User: The target is a DUF3173 domain-containing protein from Bacillota.

Target sequence: MIKTVTKDDLIELGFSPGTARKIIHTGKVLLVNRGFAIYNNKRIGTIPATIAEELLGIELQKEA

Starting nanobody sequence: QVQLVETGGGLVQPGGSLRLSCTASGFTFSDYLMRWVRQAPGKGLEWLSGISRSGSLTTYADSVKGRFTISRDNAKNTLYLQMNSLQPDDTAVYFCAAGKPGSQDGIFSLAGMDYWGQGTQVTVSS

Co-folded model of the target and the binder:
């Protein structure tokens, strides 16, 4: 079961494209600050679902 | 004429279950993300759950997670809410709402929803 969130997933939840991009960016910065330097890579467009849930204060279920 | 019509409300005892349906007409149902929202007596609107256009992505408010399940059948233009372990605090009018992806600025943004149903009353009482 894949546990990542993209900008398009956030748009499907109701966020504008700009806000969705900001949320992904915020999650990446959080992960860099926690020691996951791979997230400095501009080409990475996803964050773990648990990071998105932490940022948004929700339960998120993503099915195949 | 766009319509969203909720059915399945009623009176149920604490611990009981109900299944709400929301039938859509007048628009392309599969192009819209869908949400369930409720309004308890004397209170504002409370967002409960949302579902993506295909049904592959669902979200729940903490107040209902583990008890409520959102689903949709795009072939039948119908949205569902399975409600289990109902409590008196779940007493409210329940609405379905439809919006385009990316037209709101947040999961909880209700002002950007294009279409609303008339609501169905759910009463949980012994």

Model: All structures and effects on binding described here are computed predictions, not laboratory measurements.

User: What does T58D do in the nanobody's CDR2?

Model: It is predicted to impair binding. Neither the start nor this variant is placed reliably on the target, so contacts cannot explain why. The start remains the reference, the best design so far.

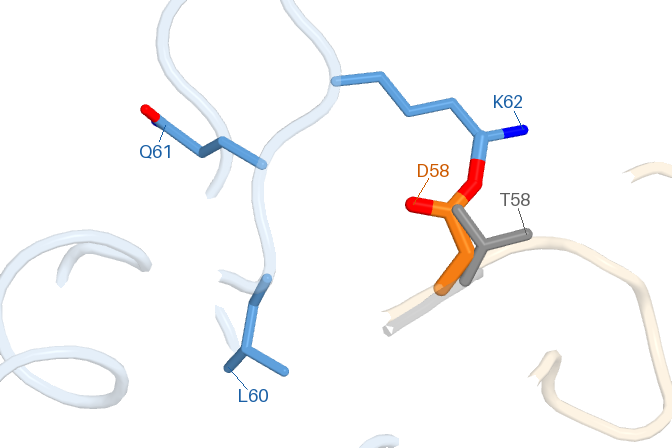
T58D near target L60, Q61 and K62, with the old side chain gray, the new one orange and target residues blue. Throughout, dashed lines are the polar contacts of just the one model drawn; the description keeps to bonds found in a majority of the models.

User: And D105A, in CDR3?

Model: Computed binding goes down. A negative charge is removed, but the binding geometry stays uncertain.

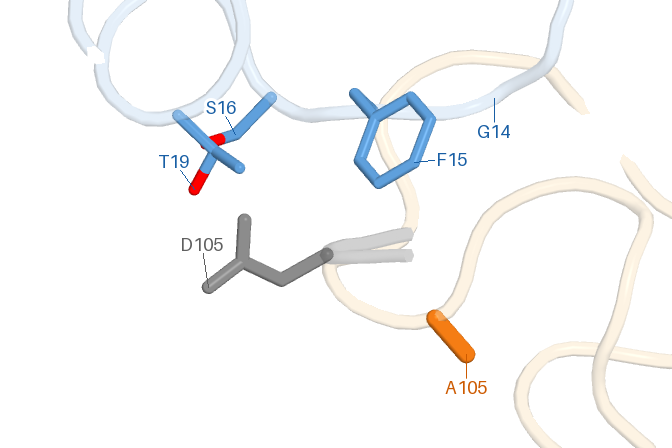
D105A with target G14, F15, S16 and T19.

User: What about L33H, in CDR1?

Model: The predicted effect is negative. With the more polar histidine, there is still no dependable interface to interpret.

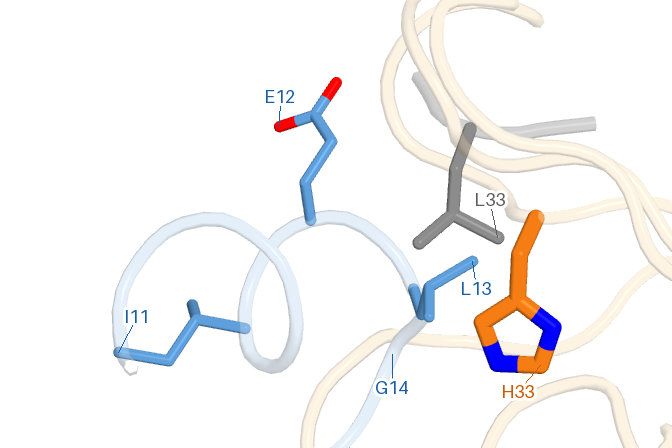
L33H with target I11, E12, L13 and G14.

User: How does L57V/D105L fare, across CDR2 and CDR3?

Model: It is expected to be a weaker binder. Shortening one side chain and making the other hydrophobic leaves the placement unresolved.

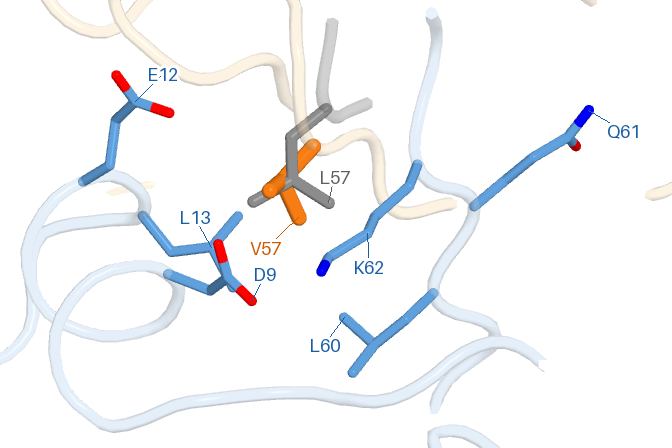
L57V with target D9, L13, L60 and K62.

User: What happens with S103R, in CDR3?

Model: Computed binding goes up sharply, and this variant becomes the reference. The nanobody now adopts a well-defined position, with R103 forming a backbone-to-backbone hydrogen bond to target G14. Serine has the same backbone atoms, so arginine may act indirectly, perhaps by favoring a suitable loop shape.

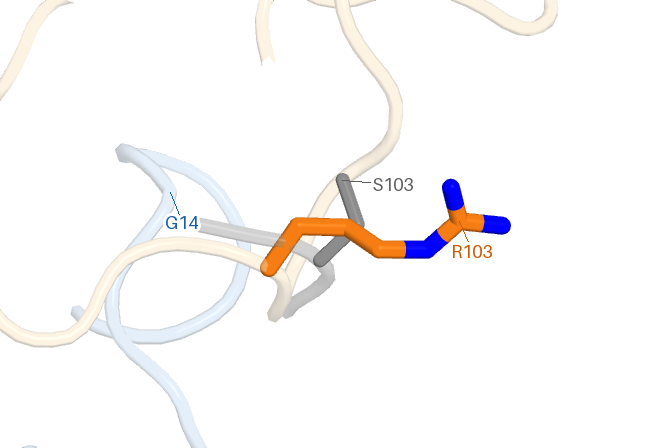
S103R with target G14.

User: With R103 in place, what does P101Y/F108K do in CDR3?

Model: It is expected to hurt greatly. In the reference, P101 rests against target I11, and F108 against target L13, F15, L56 and I58. The variant has no reliable placement. Losing proline's rigidity or bringing a charge to that hydrophobic patch could be responsible.

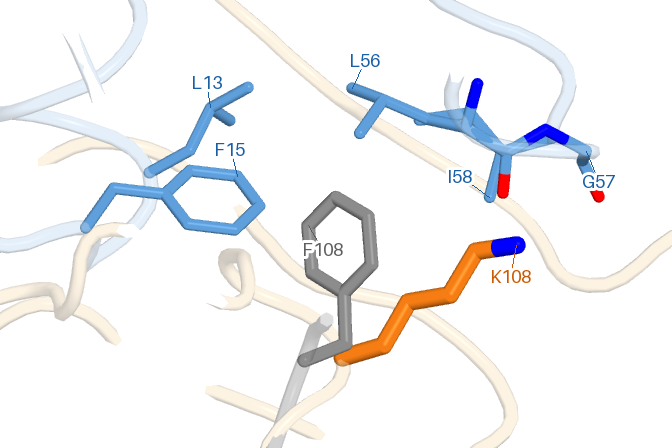
F108K, overlaid on the reference pose, with target L13, F15, L56 and I58.

User: And L57F/T58N, in CDR2?

Model: The predicted effect is strongly negative. Binder L57 nestles among target D9, L13, L60 and K62, while binder T58 pairs its backbone with Q61 in a target strand. The variant's position is uncertain. Phenylalanine may be too bulky, or asparagine less suited to strand pairing.

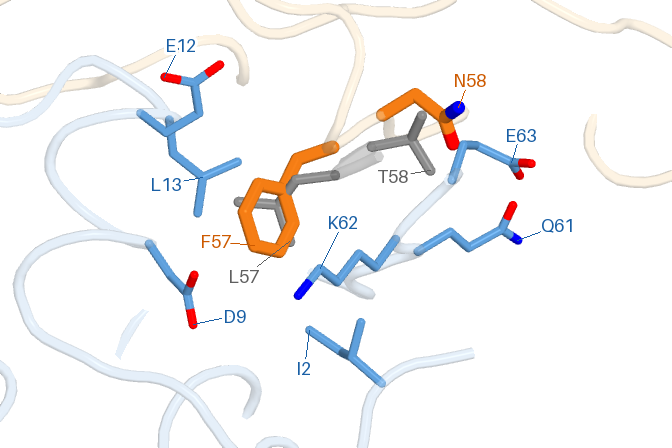
L57F/T58N with target D9, L13, Q61 and K62.

User: What about R53F, also in CDR2?

Model: Computed binding drops steeply. Binder R53 forms a salt bridge with target E12, which phenylalanine cannot replace, and the complex becomes poorly defined.

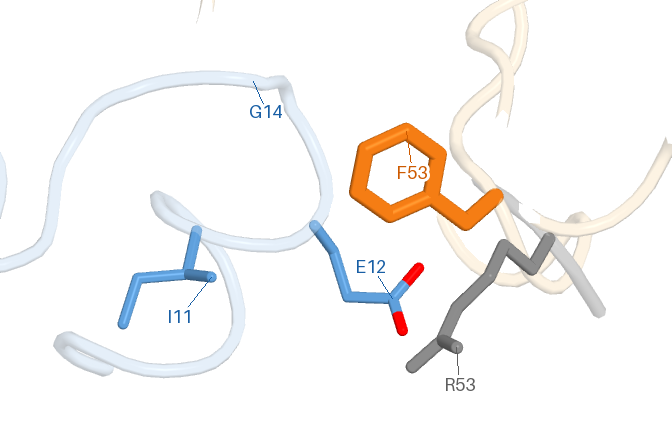
R53F with target I11, E12 and G14.

User: How does L33D/D105Y compare?

Model: It is expected to be a much weaker binder. Binder L33 grazes target E12, L13 and G14, and binder D105 hydrogen-bonds to target S16. No trustworthy arrangement remains, and this pair alone cannot show which substitution matters.

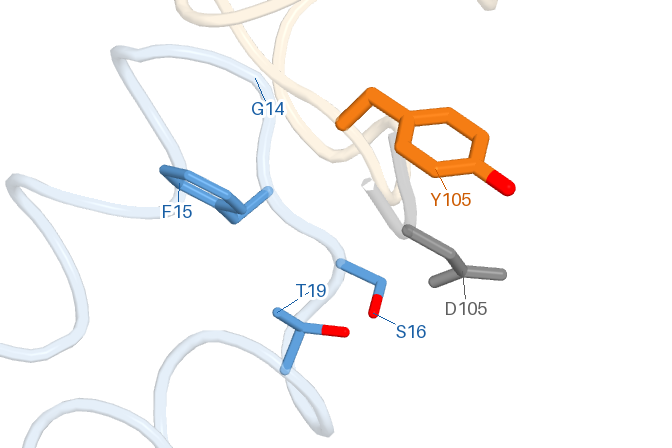
D105Y, overlaid on the reference pose, with target G14, F15, S16 and T19.

User: What does R53N do?

Model: It is predicted to impair binding severely, leaving the placement unresolved. Asparagine is polar but short and neutral. Since aromatic and polar replacements both fare badly, arginine's charge and reach toward target E12 probably matter.

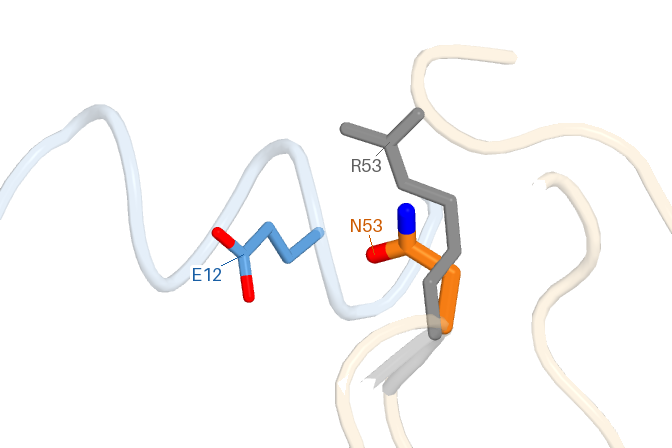
R53N with target E12.

User: And G102N/Q104N, in CDR3?

Model: Computed binding falls a long way. Binder G102 makes backbone hydrogen bonds with target I11 and G14, as binder Q104 does with target G14 and S16. The variant finds no clear position. Adding a side chain at 102 or shortening the one at 104 might disturb this close fit.

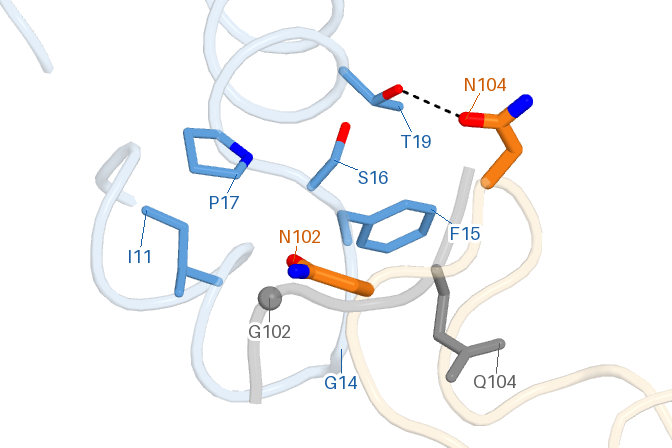
G102N/Q104N with target I11, G14, F15 and S16.

User: What about L33D by itself?

Model: The predicted effect is strongly negative even without D105Y, and the defined interface is again lost. Although leucine's contact is light, aspartate may be repelled by target E12 or costly to shield from water.

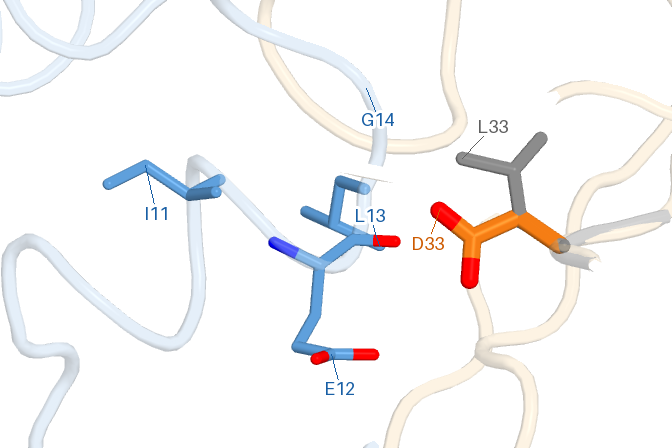
L33D, overlaid on the reference pose, with target E12, L13 and G14.

User: How does R103K/G106I fare in CDR3?

Model: It is expected to hurt. Binder K103 loses the backbone bond to target G14 and only brushes target S16. Binder G106 merely skims target F15, whereas I106 lies against target G14 and bonds to its backbone. Binder D105 gains contacts with target F15, S16 and T19, but binder P101, G102 and Q104 lose contacts with target I11 or G14. The loop seems to trade away its more useful interactions.

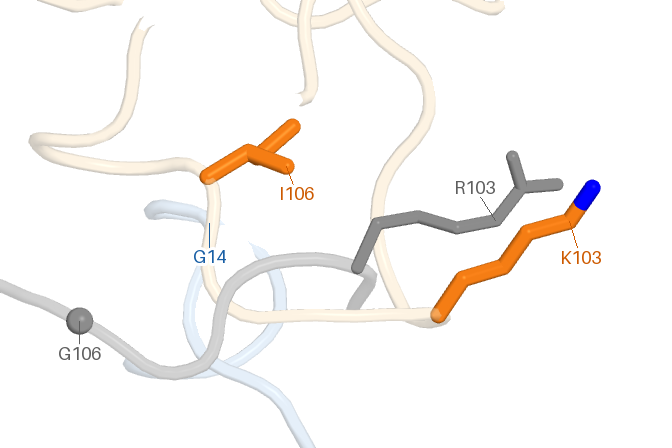
R103K/G106I with target G14.

User: And P101L?

Model: Computed binding goes down heavily, with no reliable placement. Leucine is hydrophobic too, so proline's contact with target I11 probably depends on its compact ring or its restraint of the loop.

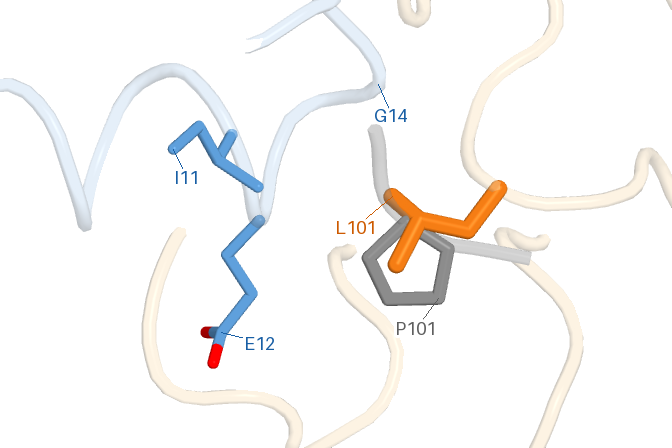
P101L with target I11, E12 and G14.

User: What happens with L33Y/R103L?

Model: This is expected to be a far weaker binder. The light contacts of binder L33 and the bond from R103 to target G14 give way to an uncertain complex. Tyrosine's bulk, arginine's removal or both could be the cause.

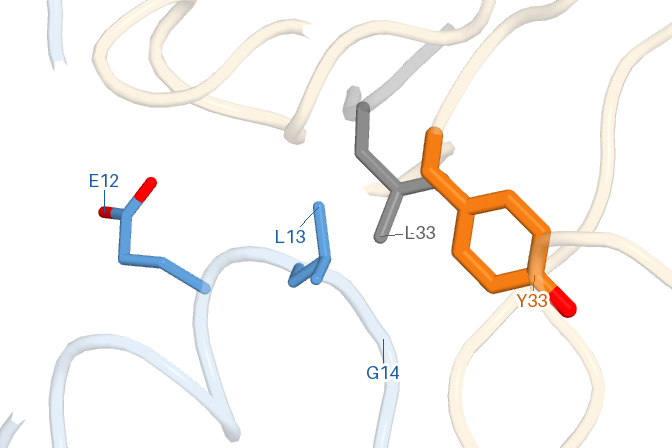
L33Y with target E12, L13 and G14.

User: What does S109L do in CDR3?

Model: It is predicted to improve binding and joins R103 in the reference. Serine makes no consistent contact, while leucine leans on target F15, plausibly covering more hydrophobic surface. The backbone of binder G106 also gains a hydrogen bond to target T19. In exchange, binder Y60, Q104 and F108 lose packing against target E59, G14 and I58, respectively.

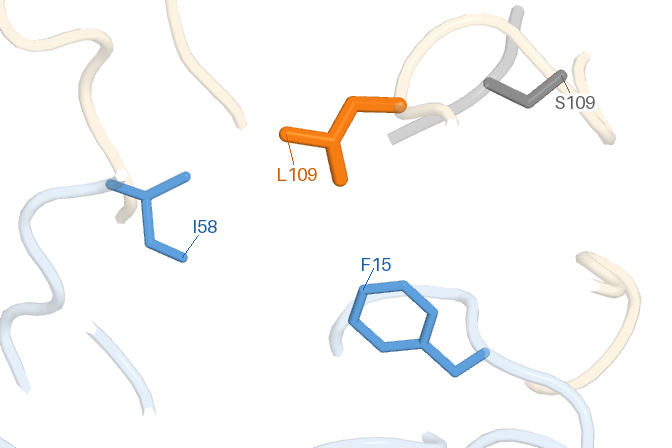
S109L with target F15 and I58.

User: And I107T/F108N, next to it?

Model: The predicted effect is positive, so both substitutions enter the reference. Binder T107 touches target F15, I23 and L56, just as isoleucine does. With L109 present, binder F108 has no persistent target contact, and neither does N108. The contacts do not explain the gain, and neither substitution can be credited alone.

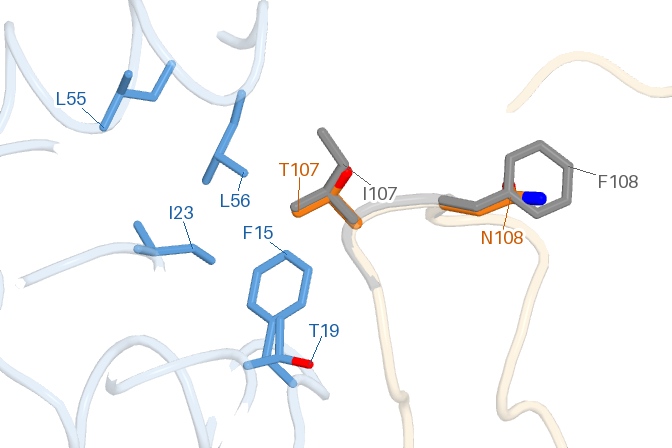
I107T/F108N with target F15, T19, I23 and L56.

User: What about R35G, in CDR1?

Model: It is predicted to impair binding greatly, so R35 stays. That arginine hydrogen-bonds to the backbone of target L13, whereas glycine makes no lasting contact. Binder T107 also loses its packing against target F15, suggesting that R35 helps support CDR3.

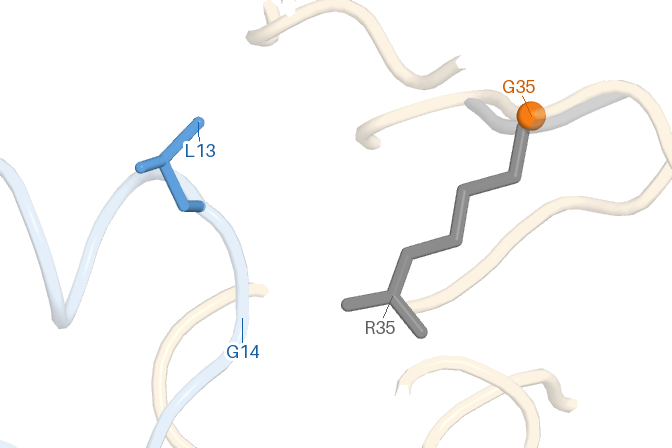
R35G with target L13 and G14.

User: Which design ranks highest overall?

Model: The variant carrying S103R/I107T/F108N/S109L, which has a confidently modelled interface and is expected to be a much stronger binder than the start.

Its sequence: QVQLVETGGGLVQPGGSLRLSCTASGFTFSDYLMRWVRQAPGKGLEWLSGISRSGSLTTYADSVKGRFTISRDNAKNTLYLQMNSLQPDDTAVYFCAAGKPGRQDGTNLLAGMDYWGQGTQVTVSS

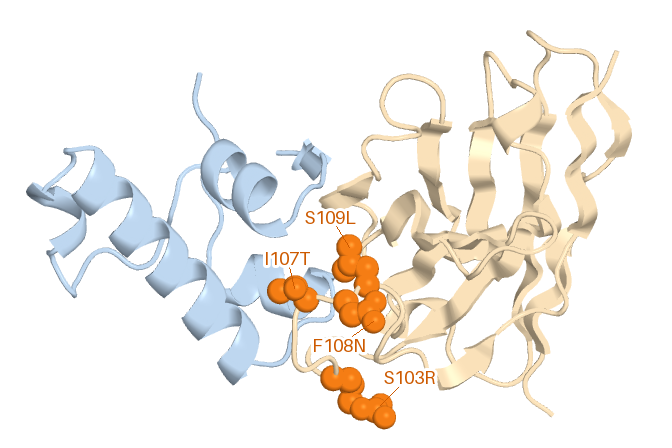
The whole complex, with the target pale blue, the binder pale orange and the S103R/I107T/F108N/S109L side chains as orange spheres.

User: What does this target want from a binder?

Model: The predictions favor backbone pairing in two places. Binder G102, R103 and Q104 follow target I11, G14 and S16, while binder S56, T58 and Y60 pair with target E63, Q61 and E59.

Around these bonds, they favor three binder arginines: R53 for the salt bridge to target E12, R35 for the backbone of target L13, and R103, possibly for loop shape. Nonpolar packing comes from binder P101 on target I11, L57 and T59 on target L13, framework W47 on target I58, and L109 on target F15. Threonine at binder position 107 is enough to reach target F15, I23 and L56, and position 108 can be polar alongside T107 and L109.

The predictions disfavor removing those arginines, replacing binder P101 with a larger residue, or making binder L33 acidic or more polar. Binder L57, T58, G102, Q104 and D105 also look best retained, though that evidence comes from paired substitutions or uncertain structures.